# Mutating a nanobody against a DksA/TraR zinc finger protein

Target, Zinc finger DksA/TraR C4-type domain-containing protein: MTVAIHQTEAVADEPLELLRGMLAEQFALHTARLAELAVSEGLPDGGEDQHTLDVLATASRQAIRDAARALQRMAEGTYGLCENCHQSIPLGRLRAMPDARYCTRCRPHIGRRRWT

Starting nanobody, numbered sequentially along the chain: QVQLQESGGGLVQAGGSLRLSCAASGRTFDLVAMGWFRQAPGKEREFVTAIFLAVEVSNYADSVKGRFTISRDNAKNTAYLQMNSLKPEDTAVYYCAGFSLDDDDDDPGFSYWGQGTQVTVSS

Computed backbone of the complex, before any changes:
């Protein structure tokens, strides 16, 4: 007799530890990248890349915020719950995108403002 | 606002150890992570390490892995950087930095910065 673990709120312990490590790595990577981009900020000698630098910096800041939000939600016990419908985000989606905020059904409804 | 104050810098021989402290004050309840950056003379400021305060997870730049350890004491709103097996190339001004999700910051990644503490490693 096997009873699956029922998660009405959050991700189970073993996948959670892996995802936490992935999020910490994402946070550190983008923090380092942003520090490198900030050194180039306001330097006119590379002016043709200003738009590219702005796009990259915006993407890195968003990645940092999303990773930090996910880690904070782990501390609160709400990680892995869709921020719109509050149902569990599939583990496969979290493994591919540890900082996901929304389940697949809610993502088309809410996430339209992501980058272009 | 959050204020950060570093301490513990100084002169040390190669192979030696130092422990840096960073005390946070002010609106510290919004603070999600604390970290350290460093800037050597003539070089770009670089990320060293950060720790999340509520989850106690950390990550390190490759150049310091295995030698540096970040920790925190949430009751004191303080982060610590234990630096072991120091090398002359670790010589830099070390800056404590704070990360908040209350996201109106003007600074990429980290919004709050200490004034820095000098670490000098002699050969």
């Amino acid at each position: 007799m096997t009873v699956a673990i029922h998660q009405t709120e959050a991700v189970a312990d073993e996948p959670l530890e892996l995802l936490r490590g992935m999020l910490a790595e994402q946070f550190a990577l983008h923090t380092a990248r942003l520090a490198e981009l900030a050194v180039s900020e306001g330097l006119p000698d590379g002016g043709e890349d200003q738009h590219t630098l702005d796009v990259l910096a915006t993407a890195s800041r968003q990645a940092i915020r999303d990773a930090a939000r996910a880690l904070q939600r782990m501390a609160e016990g709400t990680y892995g719950l869709c921020e719109n419908c509050h149902q569990s985000i599939p583990l496969g989606r979290l493994r591919a995108m540890p900082d996901a905020r929304y389940c697949t059904r809610c993502r088309p409804h809410i996430g339209r403002r992501r980058w272009t | 606002q959050v204020q950060l104050q570093e301490s513990g810098g100084g002169l040390v021989q190669a192979g030696g150890s130092l422990r840096l402290s960073c005390a946070a004050s002010g609106r510290t309840f919004d603070l999600v992570a604390m970290g350290w950056f460093r800037q050597a003379p003539g070089k770009e400021r670089e990320f060293v390490t950060a720790i999340f305060l509520a989850v106690e997870v950390s990550n390190y730049a490759d150049s310091v892995k295995g030698r540096f350890t970040i920790s925190r004491d949430n009751a004191k709103n303080t982060a610590y950087l234990q630096m072991n097996s120091l090398k002359p190339e670790d010589t830099a001004v070390y800056y404590c930095a704070g990360f908040s999700l209350d996201d109106d910051d003007d600074d990429p990644g980290f919004s709050y910065w200490g004034q820095g503490t000098q670490v000098t490693v002699s050969s």

All structures and binding outcomes here are computed predictions, with no experimental measurements behind them.

1. Q: In which direction does predicted affinity move with L101W? A: Downward from the baseline, the best design so far, which remains the starting nanobody. In CDR3, Leu101 rests against target Ala68 and Arg69. Tryptophan keeps both contacts and adds target Arg65, so the contacts alone do not explain the decline.

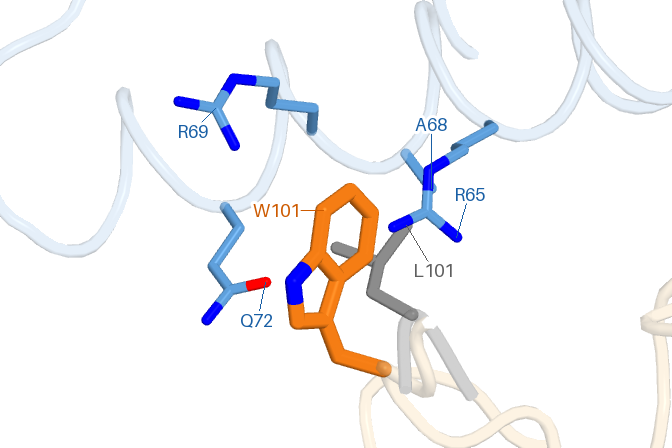
L101W, with the old side chain in gray, the new one in orange, and target Arg65, Ala68, Arg69 and Gln72 in blue. Only one of the repeated predictions is pictured each time, with dashes for its possible hydrogen bonds; a bond that most other predictions lack is treated as absent in the text.

2. Q: What happens to predicted binding when the nanobody carries F99W? A: It deteriorates sharply, and the baseline stands. Phe99 in CDR3 lies on a hydrophobic patch formed by target Phe27, Ile64 and Ala68. The candidate cannot be placed reliably on the target, perhaps because the larger indole ring does not fit there.

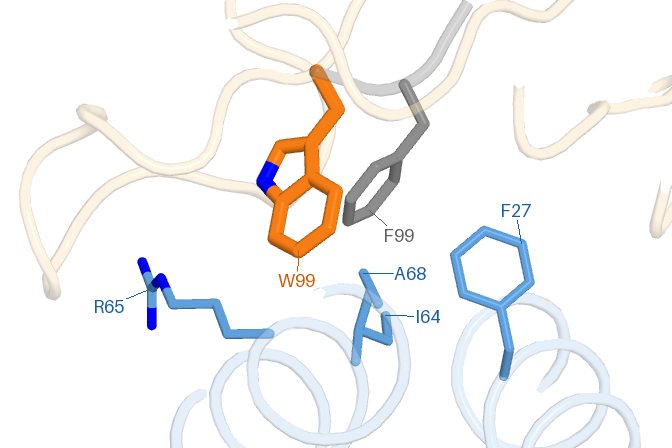
F99W beside target Phe27, Ile64, Arg65 and Ala68.

3. Q: Does F52M with P108Q improve predicted binding, or is the pair a liability? A: It is a serious liability and is dropped. Phe52 in CDR2 contacts target Phe27, Ala68 and Leu71, while Pro108 in CDR3 only grazes target Arg61. No dependable binding geometry emerges. Lost aromatic packing or a looser loop could be responsible, but the effects cannot be separated.

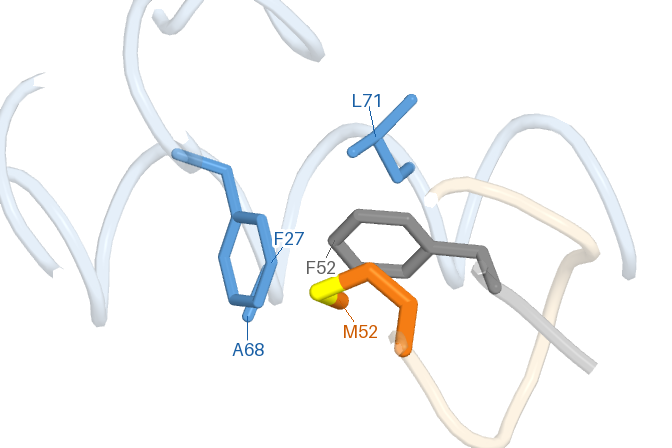
F52M beside target Phe27, Ala68 and Leu71.

4. Q: If you try F52I with D103S, what outcome would you anticipate? A: A decline in predicted binding, so the baseline stays. The nanobody loses the ring that meets target Phe27, Ala68 and Leu71, along with a CDR3 aspartate that has no stable partner. The candidate's placement is uncertain, and neither mutation can be singled out.

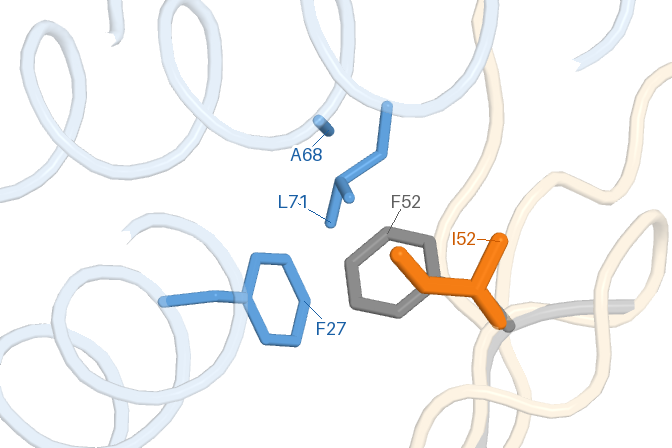
F52I laid onto the baseline's pose, with target Phe27, Ala68 and Leu71.

5. Q: Which way does computed affinity move with A54V and L101I? A: Steeply downward, and neither is kept. Ala54 in CDR2 brushes target Gln72 and Ala75, and the nanobody's Leu101 sits against target Ala68 and Arg69. Both replacements branch close to the backbone and might fit poorly, but there is no trustworthy model of their contacts.

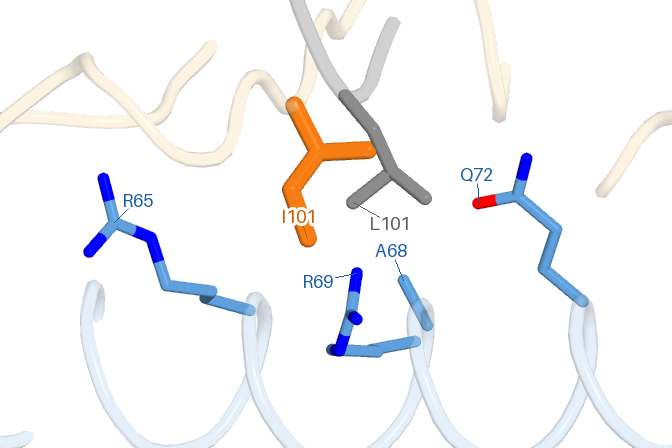
L101I near target Arg65, Ala68, Arg69 and Gln72.

6. Q: What happens to modelled binding with D105S and D107G? A: It improves, and this candidate becomes the baseline. Neither CDR3 aspartate has a lasting target contact. Ser105 now lightly touches target Arg61, and Gly107 skims target Leu34, Ala38 and Arg61. With contacts this faint, the benefit may come from reduced repulsion within a very acidic loop, or from glycine letting it bend toward the target.

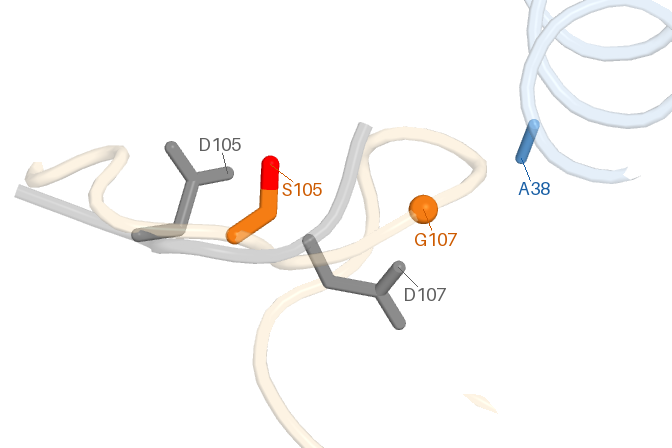
D107G and D105S with target Ala38.

7. Q: Does F52I with L101W help predicted binding, or is it a liability? A: It helps, and both mutations join the baseline. Ile52 retains target Phe27 and Ala68 but lets go of Leu71. Trp101 covers target Arg65, Ala68 and Arg69, as leucine does in this background, and adds a backbone hydrogen bond to Arg65. The nanobody also shifts: its Ala33, Phe47 and Ala54 gain target Phe27, Ala35 and Gln72 respectively, while some framework contacts lapse. Both mutations appear in earlier losing candidates, so their value probably depends on each other or on the altered CDR3.

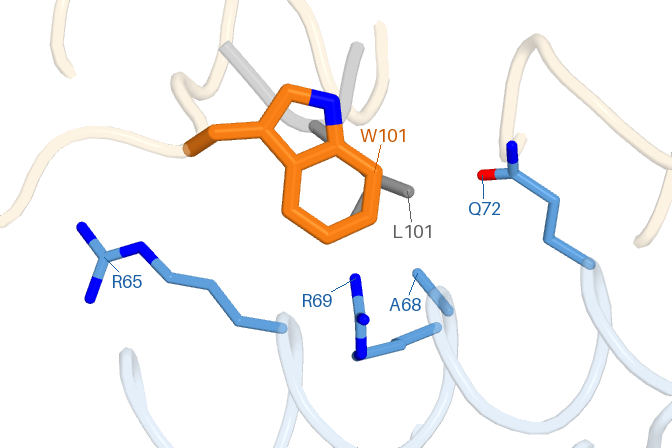
L101W alongside target Arg65, Ala68, Arg69 and Gln72.

8. Q: What would you anticipate from A33F with N59I? A: A large decline in predicted binding, so both are discarded. In CDR1, Phe33 keeps target Phe27 and adds Ile64. In CDR2, Asn59 lies against target Phe27 and Ala28 and hydrogen-bonds to the Ala28 backbone and Thr31, whereas Ile59 reaches only target Ala24. The nanobody moves, losing other hydrophobic contacts and bringing its Glu44 near the like-charged target Glu36. Added bulk, lost hydrogen bonds or both may be to blame.

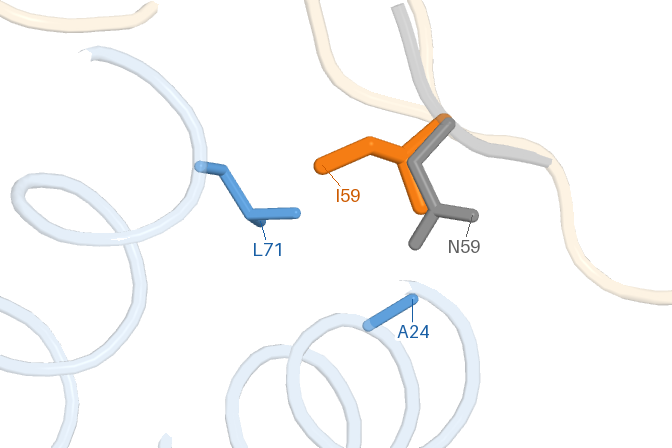
N59I near target Ala24 and Leu71, with the old binder laid onto the new pose.

9. Q: In which direction does expected affinity move with D106G and F110V? A: Far downward, leaving the baseline unchanged. CDR3 position 106 has no steady partner before or after. Nearby Phe110 leans on target Leu34, a contact that valine loses as the pose shifts. The shorter side chain is a plausible cause, though the glycine may also unsettle the loop.

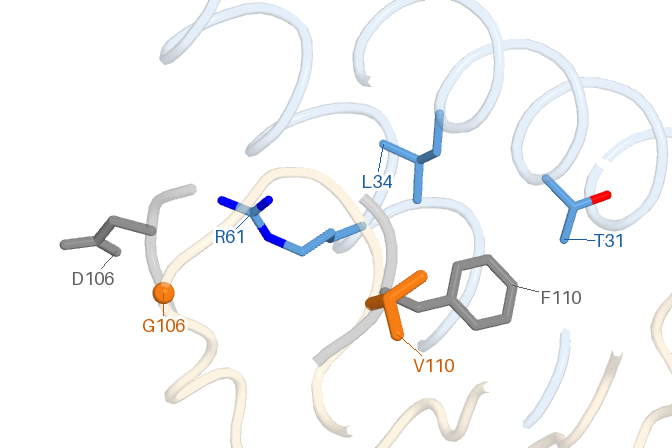
F110V and D106G with target Thr31, Leu34 and Arg61.

10. Q: What becomes of predicted binding when the nanobody carries N59W and P108H? A: It deteriorates badly, and neither is retained. Tryptophan replaces the compact asparagine that hydrogen-bonds to target Ala28 and Thr31, and histidine replaces a proline now resting on target Ala38 and Glu41. The modelled complex is unreliable, so crowding at either site is only a possibility.

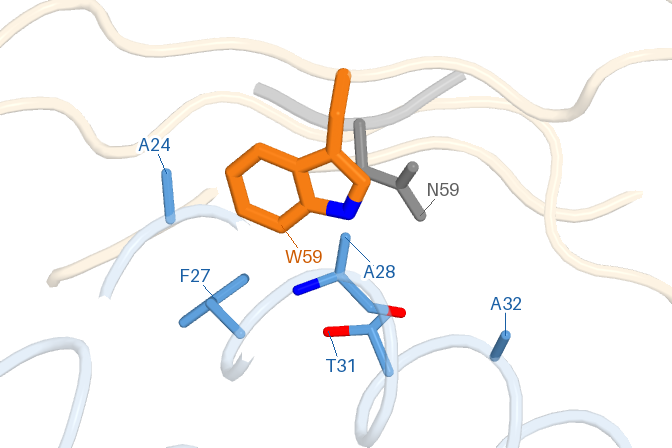
N59W among target Ala24, Phe27, Ala28, Thr31 and Ala32.

11. Q: Does A50K improve modelled binding, or is it a liability? A: It is a major liability, so alanine stays. Ala50 in CDR2 sits against target Phe27, and the lysine candidate finds no convincing position. A long, charged side chain probably suits this hydrophobic spot poorly, since burying an unpaired charge is costly.

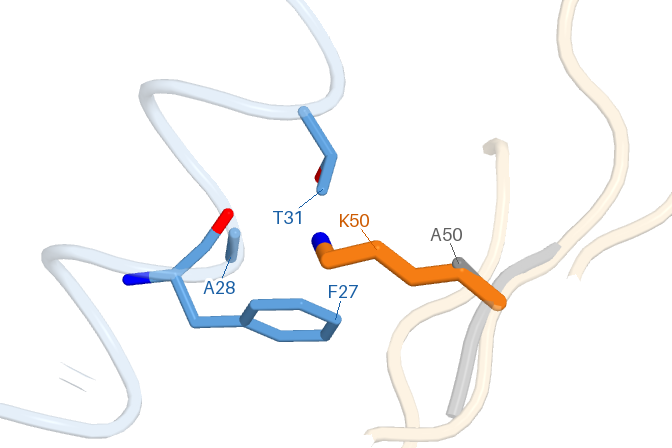
A50K laid onto the baseline's pose, with target Phe27, Ala28 and Thr31.

12. Q: If you try I52V with N59D, what result would you expect? A: A steep decline in predicted binding, and the baseline holds. Valine shortens the side chain that reaches target Phe27 and Ala68. Aspartate adds a charge and cannot donate asparagine's hydrogen bond to the target's Ala28 backbone. Either could matter, but the new contacts are too uncertain to tell.

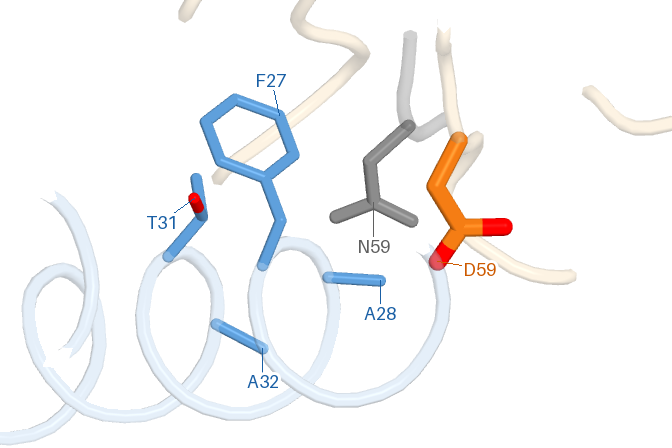
N59D near target Phe27, Ala28, Thr31 and Ala32.

13. Q: Which way does predicted affinity move with V55S? A: Downward, so valine remains. This CDR2 position touches target Leu71 with either residue. The small, polar serine probably buries less hydrophobic surface against the leucine, even though the contact persists.

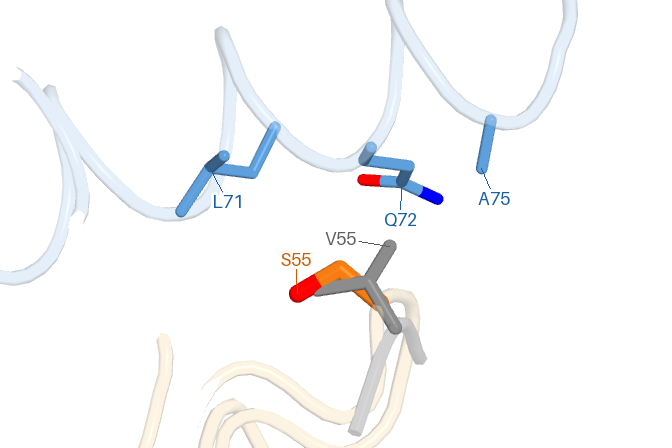
V55S beside target Leu71, Gln72 and Ala75.

14. Q: What happens to computed binding with G109P and F110T? A: It deteriorates greatly, and both are set aside. In CDR3, Gly109 passes close to target Leu34, Ala38 and Arg61, and Phe110 presses on Leu34. Proline restricts the backbone and threonine removes the ring, and either might explain why the candidate has no well-defined placement.

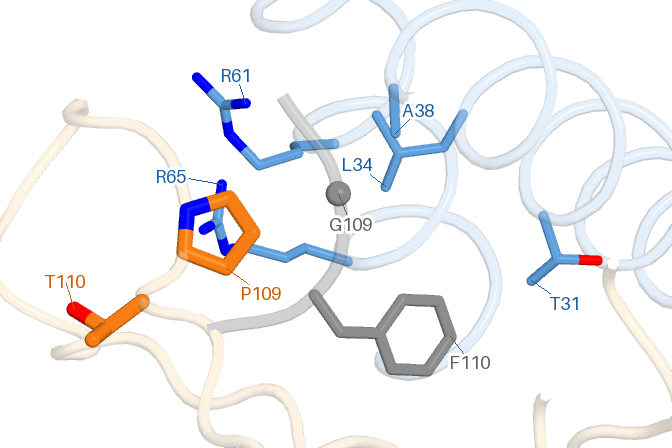
G109P and F110T laid onto the baseline's pose, near target Leu34, Ala38 and Arg61.

15. Q: Is F99Y with G109A an improvement or a liability for predicted binding? A: A severe liability, so the baseline stands. Phe99 now nestles among target Leu34, Arg61, Ile64 and Arg65, of which tyrosine keeps only Arg65. Ala109 meets target Arg61, but the nanobody shifts, and its Ser100 backbone hydrogen bond and Asp103 salt bridge to target Arg65 both disappear. The added hydroxyl or methyl group may displace a closely fitted CDR3.

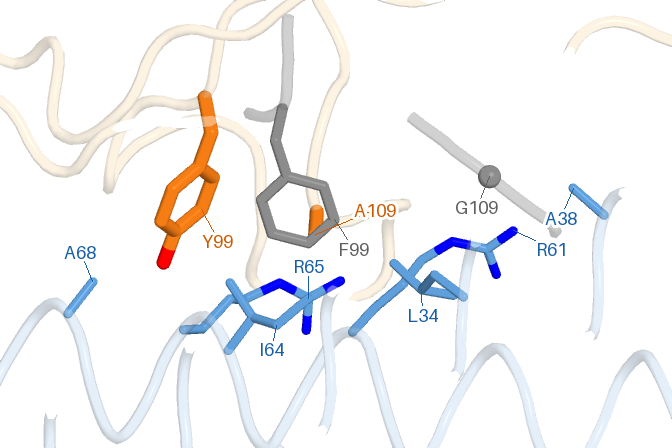
F99Y and G109A near target Leu34, Arg61, Ile64 and Arg65.

16. Q: What outcome would you anticipate from A33V? A: An improvement in predicted binding, and the mutation is kept. Like alanine, valine at this CDR1 position contacts target Phe27, and it may fill the space more snugly. Elsewhere, the nanobody's Pro108 gains target Leu37 and its Gly109 forms a backbone hydrogen bond to target Arg61, although its Asn59 loses the hydrogen bond to target Ala28.

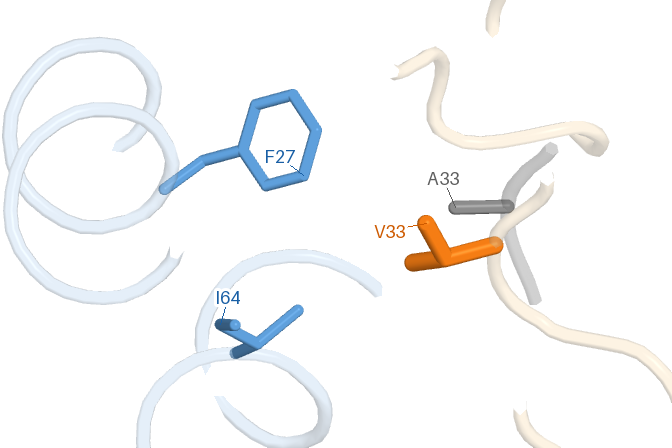
A33V beside target Phe27 and Ile64.

The best design carries A33V, F52I, L101W, D105S and D107G, has a confidently modelled interface, and is predicted to bind far better than the start: QVQLQESGGGLVQAGGSLRLSCAASGRTFDLVVMGWFRQAPGKEREFVTAIILAVEVSNYADSVKGRFTISRDNAKNTAYLQMNSLKPEDTAVYYCAGFSWDDDSDGPGFSYWGQGTQVTVSS

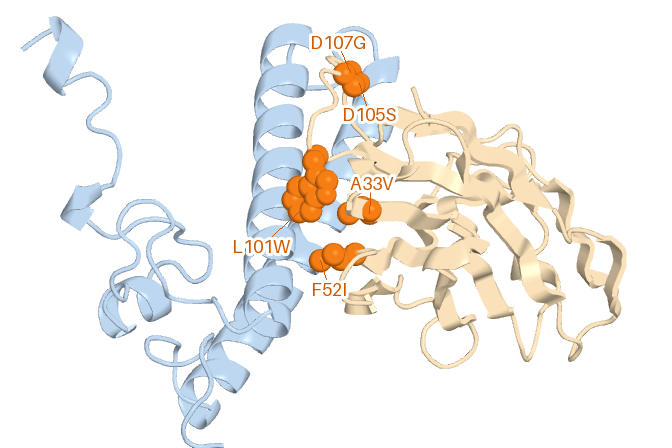
The final complex, with the target in pale blue, the nanobody in pale orange and the mutated side chains as orange spheres.

The predictions favor a binder that lays well-sized hydrophobic side chains along the target's helices. Around target Phe27, they favor Val33, Ile52, a small Ala50 and a neutral, polar Asn59 on the nanobody. Its Val55 and Val57 cover target Leu71, its Phe99 and Phe110 meet target Leu34, and its framework Phe37 and Phe47 rest on target Ala35.

Toward the target's arginines, they favor a CDR3 that offers its backbone for hydrogen bonds: Ser105, Gly107 and Gly109 to target Arg61, and Ser100 and Trp101 to target Arg65, which also forms a salt bridge with the nanobody's Asp103. Trp101 and Ile52 are supported only as a pair, alongside the less acidic loop.

On the nanobody, the predictions argue against lysine at 50, serine at 55 and tryptophan at 99. Less certainly, because these mutations come in pairs, they also disfavor replacing Asn59, Pro108, Gly109 or Phe110, or placing phenylalanine at 33 or tyrosine at 99.